# Reshaping a nanobody against a GrpB family protein

The target is a GrpB family protein from Alphaproteobacteria.

Target sequence: MKVIRPHDPRWKELFTVEAQSLRAQLGQTALQIEHIGSTAIPNILAKPIIDIVVEAASLEDLEAQTPAMVKIGYESRGEHGIPGRRYFKKRRDGSGVGYHVHSFARGSTHIVRHVQFRDFLLLEPDVAQEYSALKQTLASSTGVLVDDYVQRKSEFVGRVQRLASLRFSEAAE

Starting nanobody, numbered sequentially: QVQLQESGGGLVQAGGSLRLSCAASGNIDSLNRMGWYRQAPGKEREFVAAITSTGITKYADSVKGRFTISRDNAKNTVYLQMNSLKPEDTAVYYCASDAGLYWGQGTQVTVSS

This is the structural model for those sequences.
């Protein structure tokens, strides 16, 4: 059972340690390493999973990352439903925290969407609380409501991604 | 842990300017969002301005056009440039990280008529 939890400021510290390990192993092939997802957003509920996006310098570097990731304990999951992604999971240690790495080549719109989603929610606490409430509803749902929750969460995420894209377009002016 | 240190507060006449600084130390990766809040005597702490690590900003309506938040990543420092100050801007100003997970001790700003 995956249990959502109140925000834990140690999640950012754990990200920092893991990011150092990723940087050390991936070297110059990793242009950017970012903490994303719900654990990157304070004051909302999240499963204790540190989601990380890694920008690889090129498609060649992206493909080459798999052996390095396995060497530091990640299980490779390939694209896992998102074309152009290399997805990696690391089993929780004694802290009860898991790590999911989403690697993309430079220029991927998936990198932009993940970062903009995070940053929009960092600036919009009412929207972040709406997201947290949706997660609470799913966590308390059983059986027949699960598909409805998945759809509502997908619609919420899509709406926020569109709002974030607009916000970033206005800032770039 | 993150430690935040404000500076730059003081007494200024209405219409004047001040620049507040917030220097961050410790785990700087938790600086994805930095911001300023203020608390006037007898009032609740209220949001003033915030900036993310990617540089997008948000301002309270009461300060838009007068206050500017900026960030110097090399110095791990966030600034609040306050122009056209009004007596109602008088407050203790607090720097905050990650929407209030970490707070500074505050710096007093007093705007006289």
């Amino acid at each position: 059972m995956k249990v959502i939890r109140p925000h834990d400021p140690r999640w950012k510290e754990l990200f920092t340690v893991e990011a150092q390990s990723l940087r050390a192993q991936l070297g110059q092939t990793a242009l950017q390493i970012e903490h994303i997802g719900s654990t990157a957003i304070p004051n909302i509920l999240a499963k204790p999973i540190i989601d990380i996006v890694v920008e690889a310098a090129s498609l060649e570097d992206l493909e080459a990352q798999t052996p390095a990731m396995v060497k530091i304990g990640y299980e490779s999951r390939g694209e896992h439903g998102i074309p152009g992604r290399r997805y990696f999971k690391k089993r929780r240690d004694g802290s009860g925290v898991g790590y999911h790495v989403h690697s993309f080549a430079r220029g991927s719109t998936h990198i932009v969407r993940h970062v903009q989603f995070r940053d929009f929610l960092l600036l919009e606490p009412d929207v972040a609380q709406e997201y947290s409430a949706l997660k609470q509803t799913l966590a308390s749902s059983t059986g027949v409501l699960v598909d409805d929750y998945v759809q509502r969460k997908s619609e919420f995420v899509g709406r926020v991604q569109r709002l974030a894209s607009l916000r970033f377009s206005e800032a770039a002016e | 842990q993150v430690q935040l240190q404000e500076s730059g507060g003081g007494l200024v006449q209405a219409g004047g300017s001040l620049r507040l600084s917030c220097a961050a130390s410790g785990n700087i990766d938790s600086l994805n969002r930095m911001g300023w809040y203020r608390q006037a005597p007898g009032k609740e702490r209220e949001f003033v301005a915030a900036i993310t690590s990617t540089g997008i900003t948000k301002y309270a309506d009461s300060v838009k056009g007068r206050f500017t938040i900026s960030r110097d990543n090399a110095k791990n420092t966030v600034y609040l440039q306050m122009n056209s100050l009004k007596p109602e801007d008088t407050a203790v100003y607090y720097c905050a990280s990650d929407a209030g997970l970490y707070w500074g001790q505050g710096t007093q700003v007093t705007v006289s008529s």

All structures and binding outcomes here are computed, not measured.

## Trial 1: T54->Y

The binder's T54, in CDR2, hydrogen-bonds to D119 on a target helix. Is predicted binding preserved, improved or reduced following T54->Y?

Reduced, and the model cannot place the variant reliably. Tyrosine holds its hydroxyl much farther out than threonine, probably too far to keep that bond. The starting design remains the baseline.

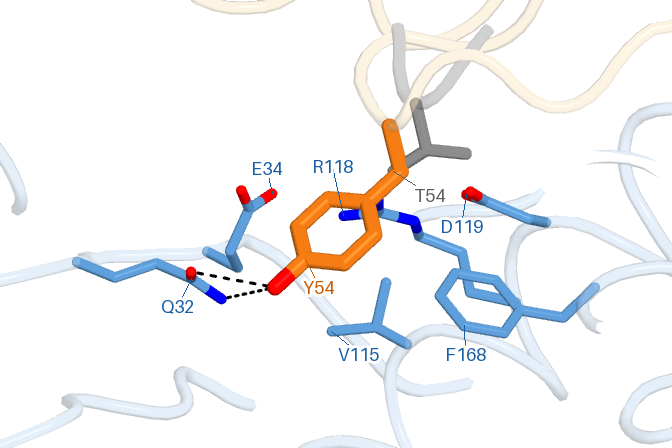
T54->Y near target V115, R118, D119 and F168, with the old side chain gray, the new one orange and target residues blue. Only one of the repeated predictions is pictured each time, with dashes for its possible hydrogen bonds; the text follows the consensus of the predictions, so the two can differ.

## Trial 2: D98->G

In CDR3, the binder's D98 rests against P42 in a target loop. If D98->G were the only difference from the baseline, would predicted binding remain the same?

No, it would decrease, leaving the pose uncertain. Glycine removes the side chain and may also loosen CDR3, so D98 stays.

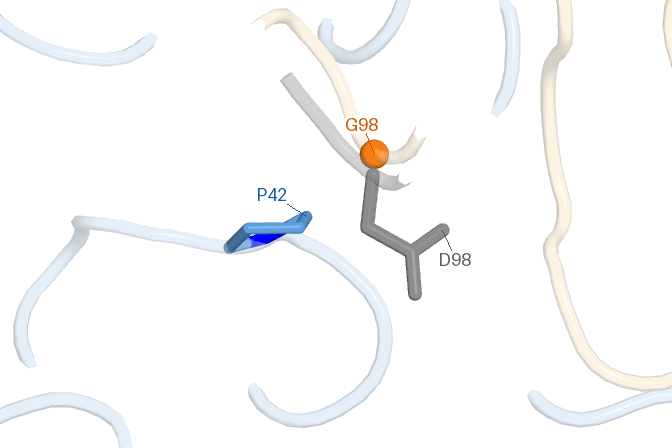
D98->G beside target P42.

## Trial 3: T54->D

The baseline still has T54 bonded to the target's D119. After T54->D, does predicted binding go down?

Yes, it goes down, with no dependable pose. A carboxylate would likely repel D119 where threonine can donate a hydrogen bond. Together with the tyrosine result, this suggests a need for a small, neutral donor, and T54 is kept.

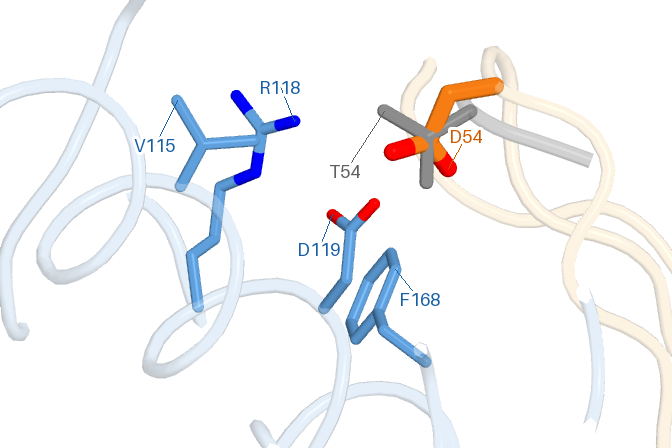
T54->D overlaid on the earlier pose, near target V115, R118, D119 and F168.

## Trial 4: D98->M

The binder's D98 lies against the target's P42. Does D98->M preserve, improve or reduce modelled binding?

It reduces it, and the placement is unclear. Methionine could in principle pack against proline, so that contact alone does not explain the loss. Aspartate's charge or shape may matter, and it stays.

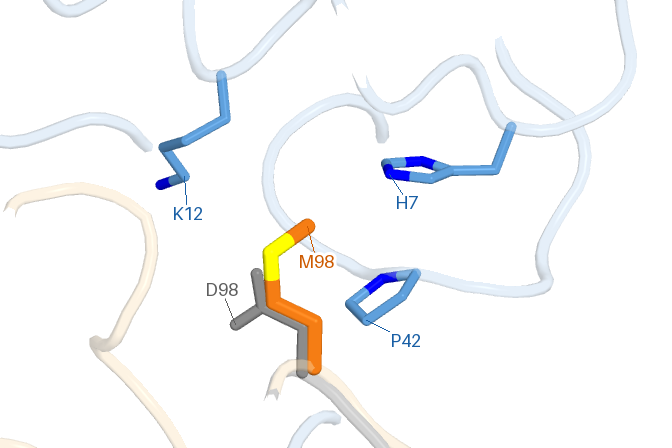
D98->M overlaid on the earlier pose, near target H7, K12 and P42.

## Trial 5: A50->Y

The binder's A50, in CDR2, only grazes L123 on a target helix. With A50->Y as the sole change, would predicted binding hold steady?

No, it would fall, and no convincing pose emerges. There may be too little room for a ring between the target and the neighboring binder residues. A50 is retained.

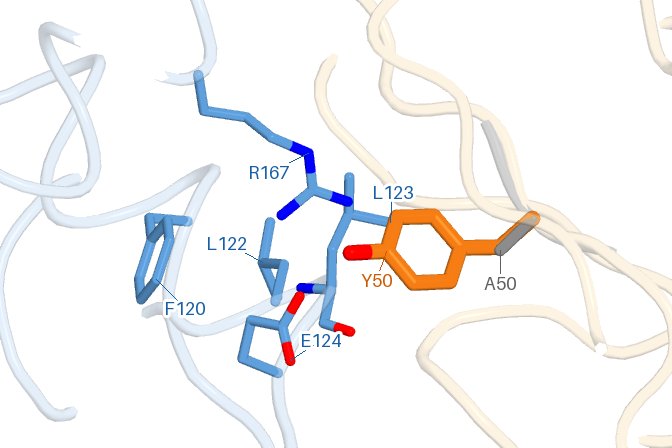
A50->Y overlaid on the earlier pose, near target L122, L123, E124 and R167.

## Trial 6: K58->S

In CDR2, the binder's K58 lies along the target's L123, hydrogen-bonds to its backbone and forms a salt bridge with E124 in the adjoining loop. Does K58->S lower predicted binding?

Yes, it does, and the pose is in doubt. Serine has neither lysine's reach nor its charge, so it probably cannot replace those interactions. K58 stays.

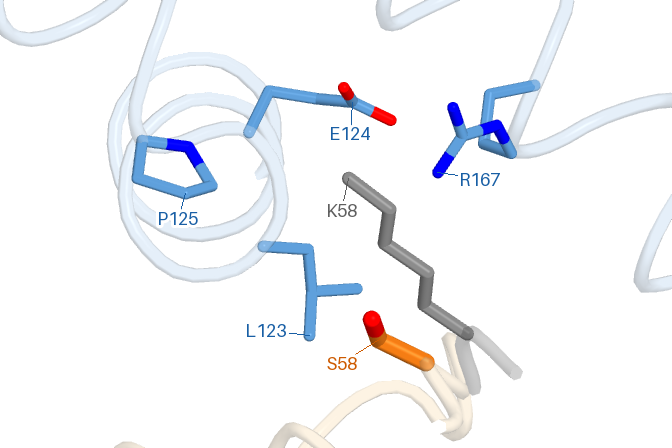
K58->S near target L123, E124, P125 and R167.

## Trial 7: N32->Y

The binder's N32, in CDR1, sits against R118 on a target helix. Following N32->Y, is predicted binding preserved, improved or reduced?

Improved. Y32 keeps the contact with R118 and extends to a target strand, packing against E34 and H35 and hydrogen-bonding to the H35 backbone. A long ring with a polar tip seems well suited to spanning helix and strand. This variant becomes the baseline.

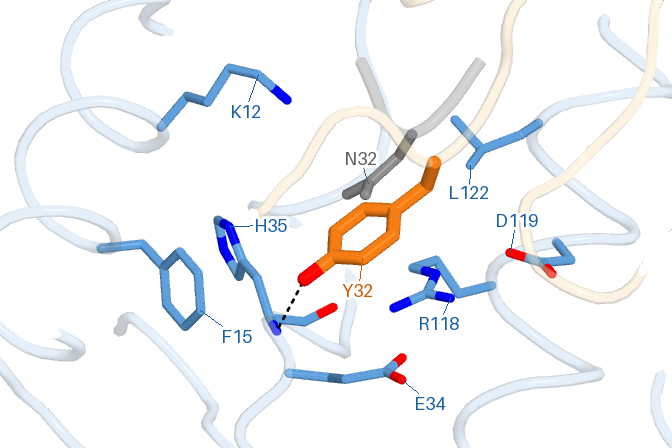
N32->Y among target residues including E34, H35 and R118.

## Trial 8: D29->F

The binder's D29, in CDR1, touched the target's T16 at the start but has no stable contact in this baseline. If only D29->F were added, would predicted binding stay the same?

No, it would drop sharply, without a trustworthy pose. Since D29 has no steady contact to lose, the contacts do not explain this. The substitution is set aside.

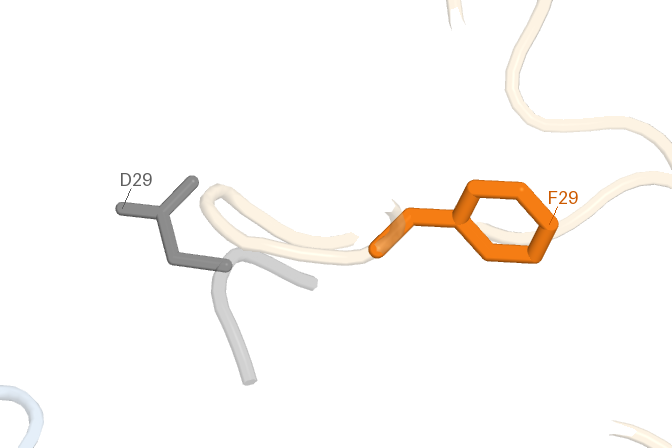
D29->F overlaid on the earlier pose, with no target residue close enough to draw.

## Trial 9: D98->G

With Y32 in place, the binder's D98 forms a salt bridge with K12 on a target helix. Does predicted binding go down after D98->G in this setting?

Yes, steeply, and the model finds no secure placement. Glycine cannot pair with K12, which suggests the negative charge matters. D98 remains.

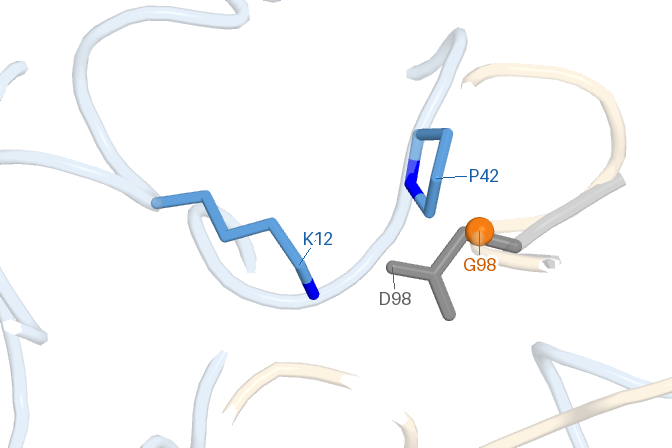
D98->G overlaid on the earlier pose, near target K12 and P42.

## Trial 10: Y32->S

The binder's Y32 packs against the target's E34, H35 and R118 and bonds to the H35 backbone. Is computed binding preserved, improved or reduced by Y32->S?

Greatly reduced, with the pose unresolved. Serine keeps a hydroxyl but, like the original asparagine, is probably too short to reach the strand. Y32 is kept.

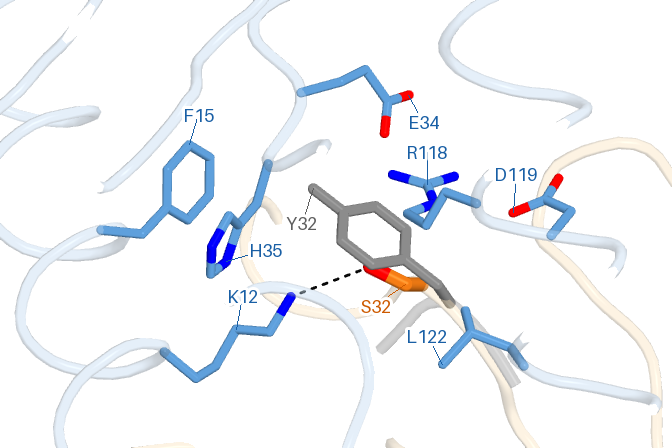
Y32->S among target residues including E34, H35 and R118.

## Trial 11: D98->K

The binder's D98 pairs with the target's K12. Would predicted binding be unchanged if D98->K were the only substitution?

No, it would be far weaker, and the pose is unreliable. Lysine would face another positive charge. Glycine, methionine and lysine all lack aspartate's carboxylate, a plausible common cause of their losses, so D98 stays.

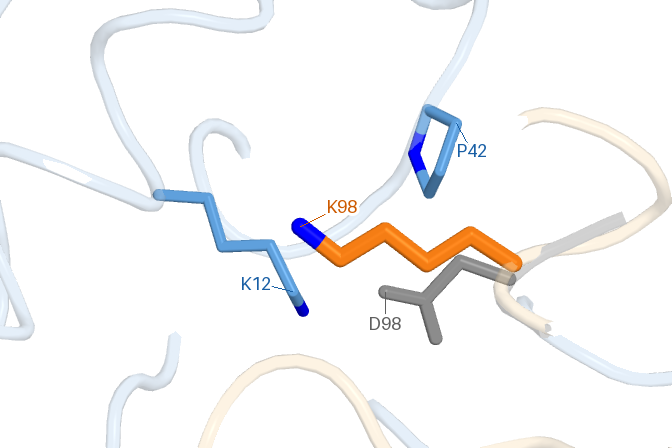
D98->K overlaid on the earlier pose, near target K12 and P42.

## Trial 12: S30->D

In CDR1, the binder's S30 hydrogen-bonds to the target's K12 through both backbone and side chain, and nestles against F15. After S30->D, does predicted binding decline?

Yes, by a wide margin, with no clear pose. An acid near K12 might seem attractive, but a larger, charged group may fit poorly against the hydrophobic F15. S30 is retained.

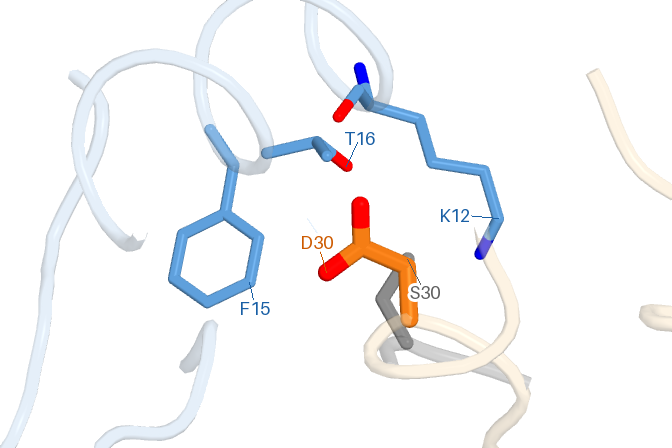
S30->D overlaid on the earlier pose, near target K12, F15 and T16.

## Trial 13: S53->N

The binder's S53, in CDR2, hydrogen-bonds to the target's R118. Does S53->N preserve, improve or reduce predicted binding?

It reduces it severely, and the model cannot settle on a pose. Asparagine can also form hydrogen bonds, so its extra bulk or different geometry is the likelier problem. S53 stays.

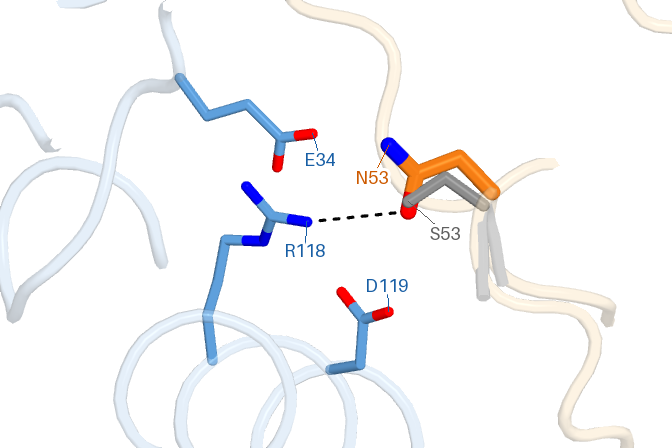
S53->N near target E34, R118 and D119.

## Trial 14: S53->Q and K58->R

The binder's S53 bonds to the target's R118, while K58 engages L123 and E124. If S53->Q and K58->R were the only differences, would predicted binding remain the same?

No, it would decrease greatly, leaving no credible pose. Glutamine may be too large, as asparagine seemed to be, and arginine keeps the charge but alters its shape. Neither can be blamed alone, and both are dropped.

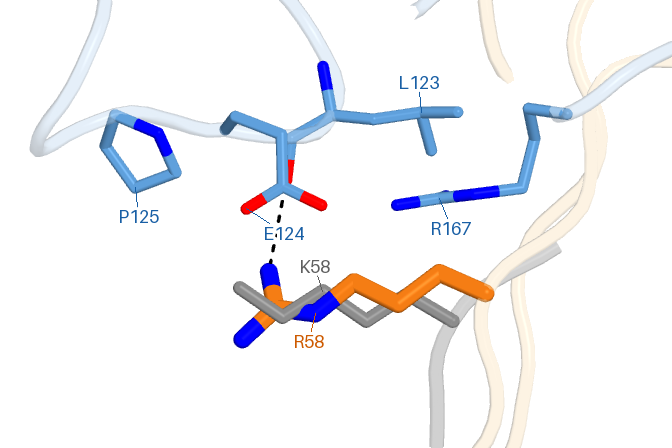
K58->R near target L123, E124, P125 and R167.

## Trial 15: R33->Y

In CDR1, the binder's R33 lies against the target's L122 and hydrogen-bonds to its backbone. Does predicted binding go down after R33->Y?

No, it goes up instead. Y33 gives up the hydrogen bond but covers both L122 and L123, and an aromatic ring likely suits these leucines better than a charged group. Elsewhere, the binder's L101 loses contact with the target's K12. Y33 joins Y32 in the baseline.

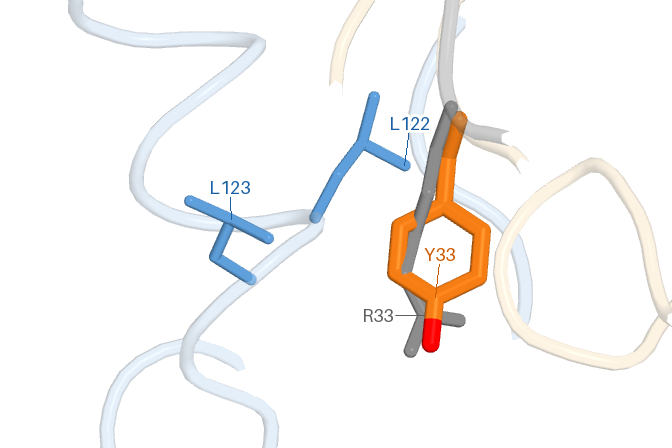
R33->Y against target L122 and L123.

## Trial 16: D29->F

The binder's D29 now just brushes the target's T16. Is predicted binding preserved, improved or reduced following D29->F on this baseline?

Greatly improved. F29 packs against F15 and A19, a hydrophobic patch on the target helix. The binder's N27 also gains contact with the target's K12, and its A99 with P42.

The same substitution fared very badly in trial 8, and the two baselines differ only by R33->Y. Perhaps Y33 settles CDR1 where the new ring can reach the helix. F29 is carried forward.

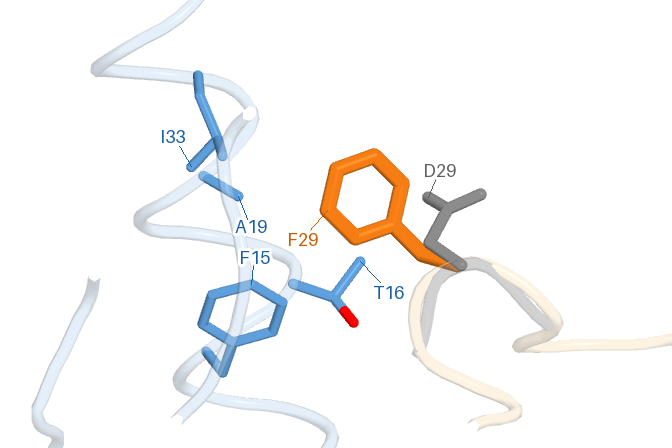
D29->F near target F15, T16, A19 and I33.

## Trial 17: T52->V and A99->V

The binder's T52, in CDR2, rests on the target's D119 and L123, and its A99, in CDR3, touches P42. With T52->V and A99->V together, would predicted binding stay level?

No, it would increase. V52 keeps the same partners, while V99 reaches L122 as well as P42. The binder's S53 gains hydrogen bonds to R118 and D119, and the T54 backbone gains one to D119. Added hydrophobic packing may be responsible, though neither substitution can be credited alone. Both are kept.

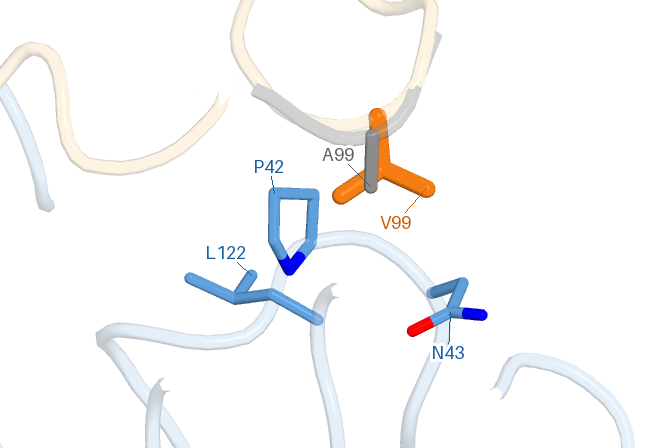
A99->V near target P42, N43 and L122.

## The resulting design

The best design carries D29->F, N32->Y, R33->Y, T52->V and A99->V. It is predicted to bind far better than the start, with a confidently modelled interface.

Final sequence: QVQLQESGGGLVQAGGSLRLSCAASGNIFSLYYMGWYRQAPGKEREFVAAIVSTGITKYADSVKGRFTISRDNAKNTVYLQMNSLKPEDTAVYYCASDVGLYWGQGTQVTVSS

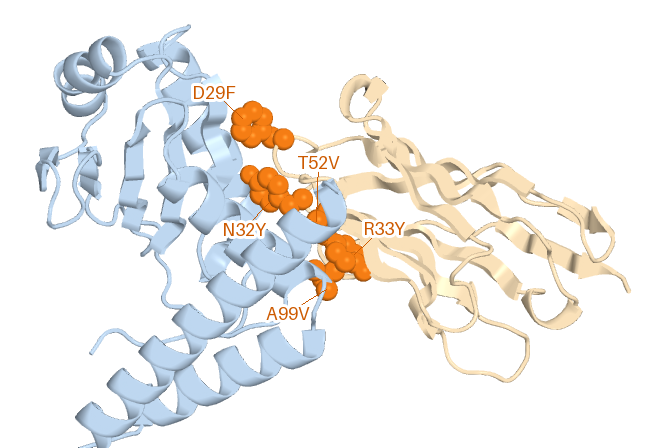
The final complex, with the target pale blue, the binder pale orange and side chains that differ from the start as orange spheres.

## What does this target want from a binder?

The predictions favor aromatic side chains in CDR1. Tyrosine at binder position 32 spans the target's R118, E34 and H35, and tyrosine at 33 covers L122 and L123. Phenylalanine at 29 fits against F15 and A19, but is favored only with Y33 present. Valines at 52 and 99, tested only as a pair, pack around the same leucines.

Around these, the predictions favor small hydroxyl-bearing residues on the binder: S30 for the target's K12, S53 for R118 and D119, and T54 for D119. They also favor complementary charges, with the binder's D98 facing K12 and its K58 facing E124.

They argue against larger side chains at binder positions 50, 53 and 54, acids at 30 and 54, shortening 32 or 58, and losing the negative charge at 98.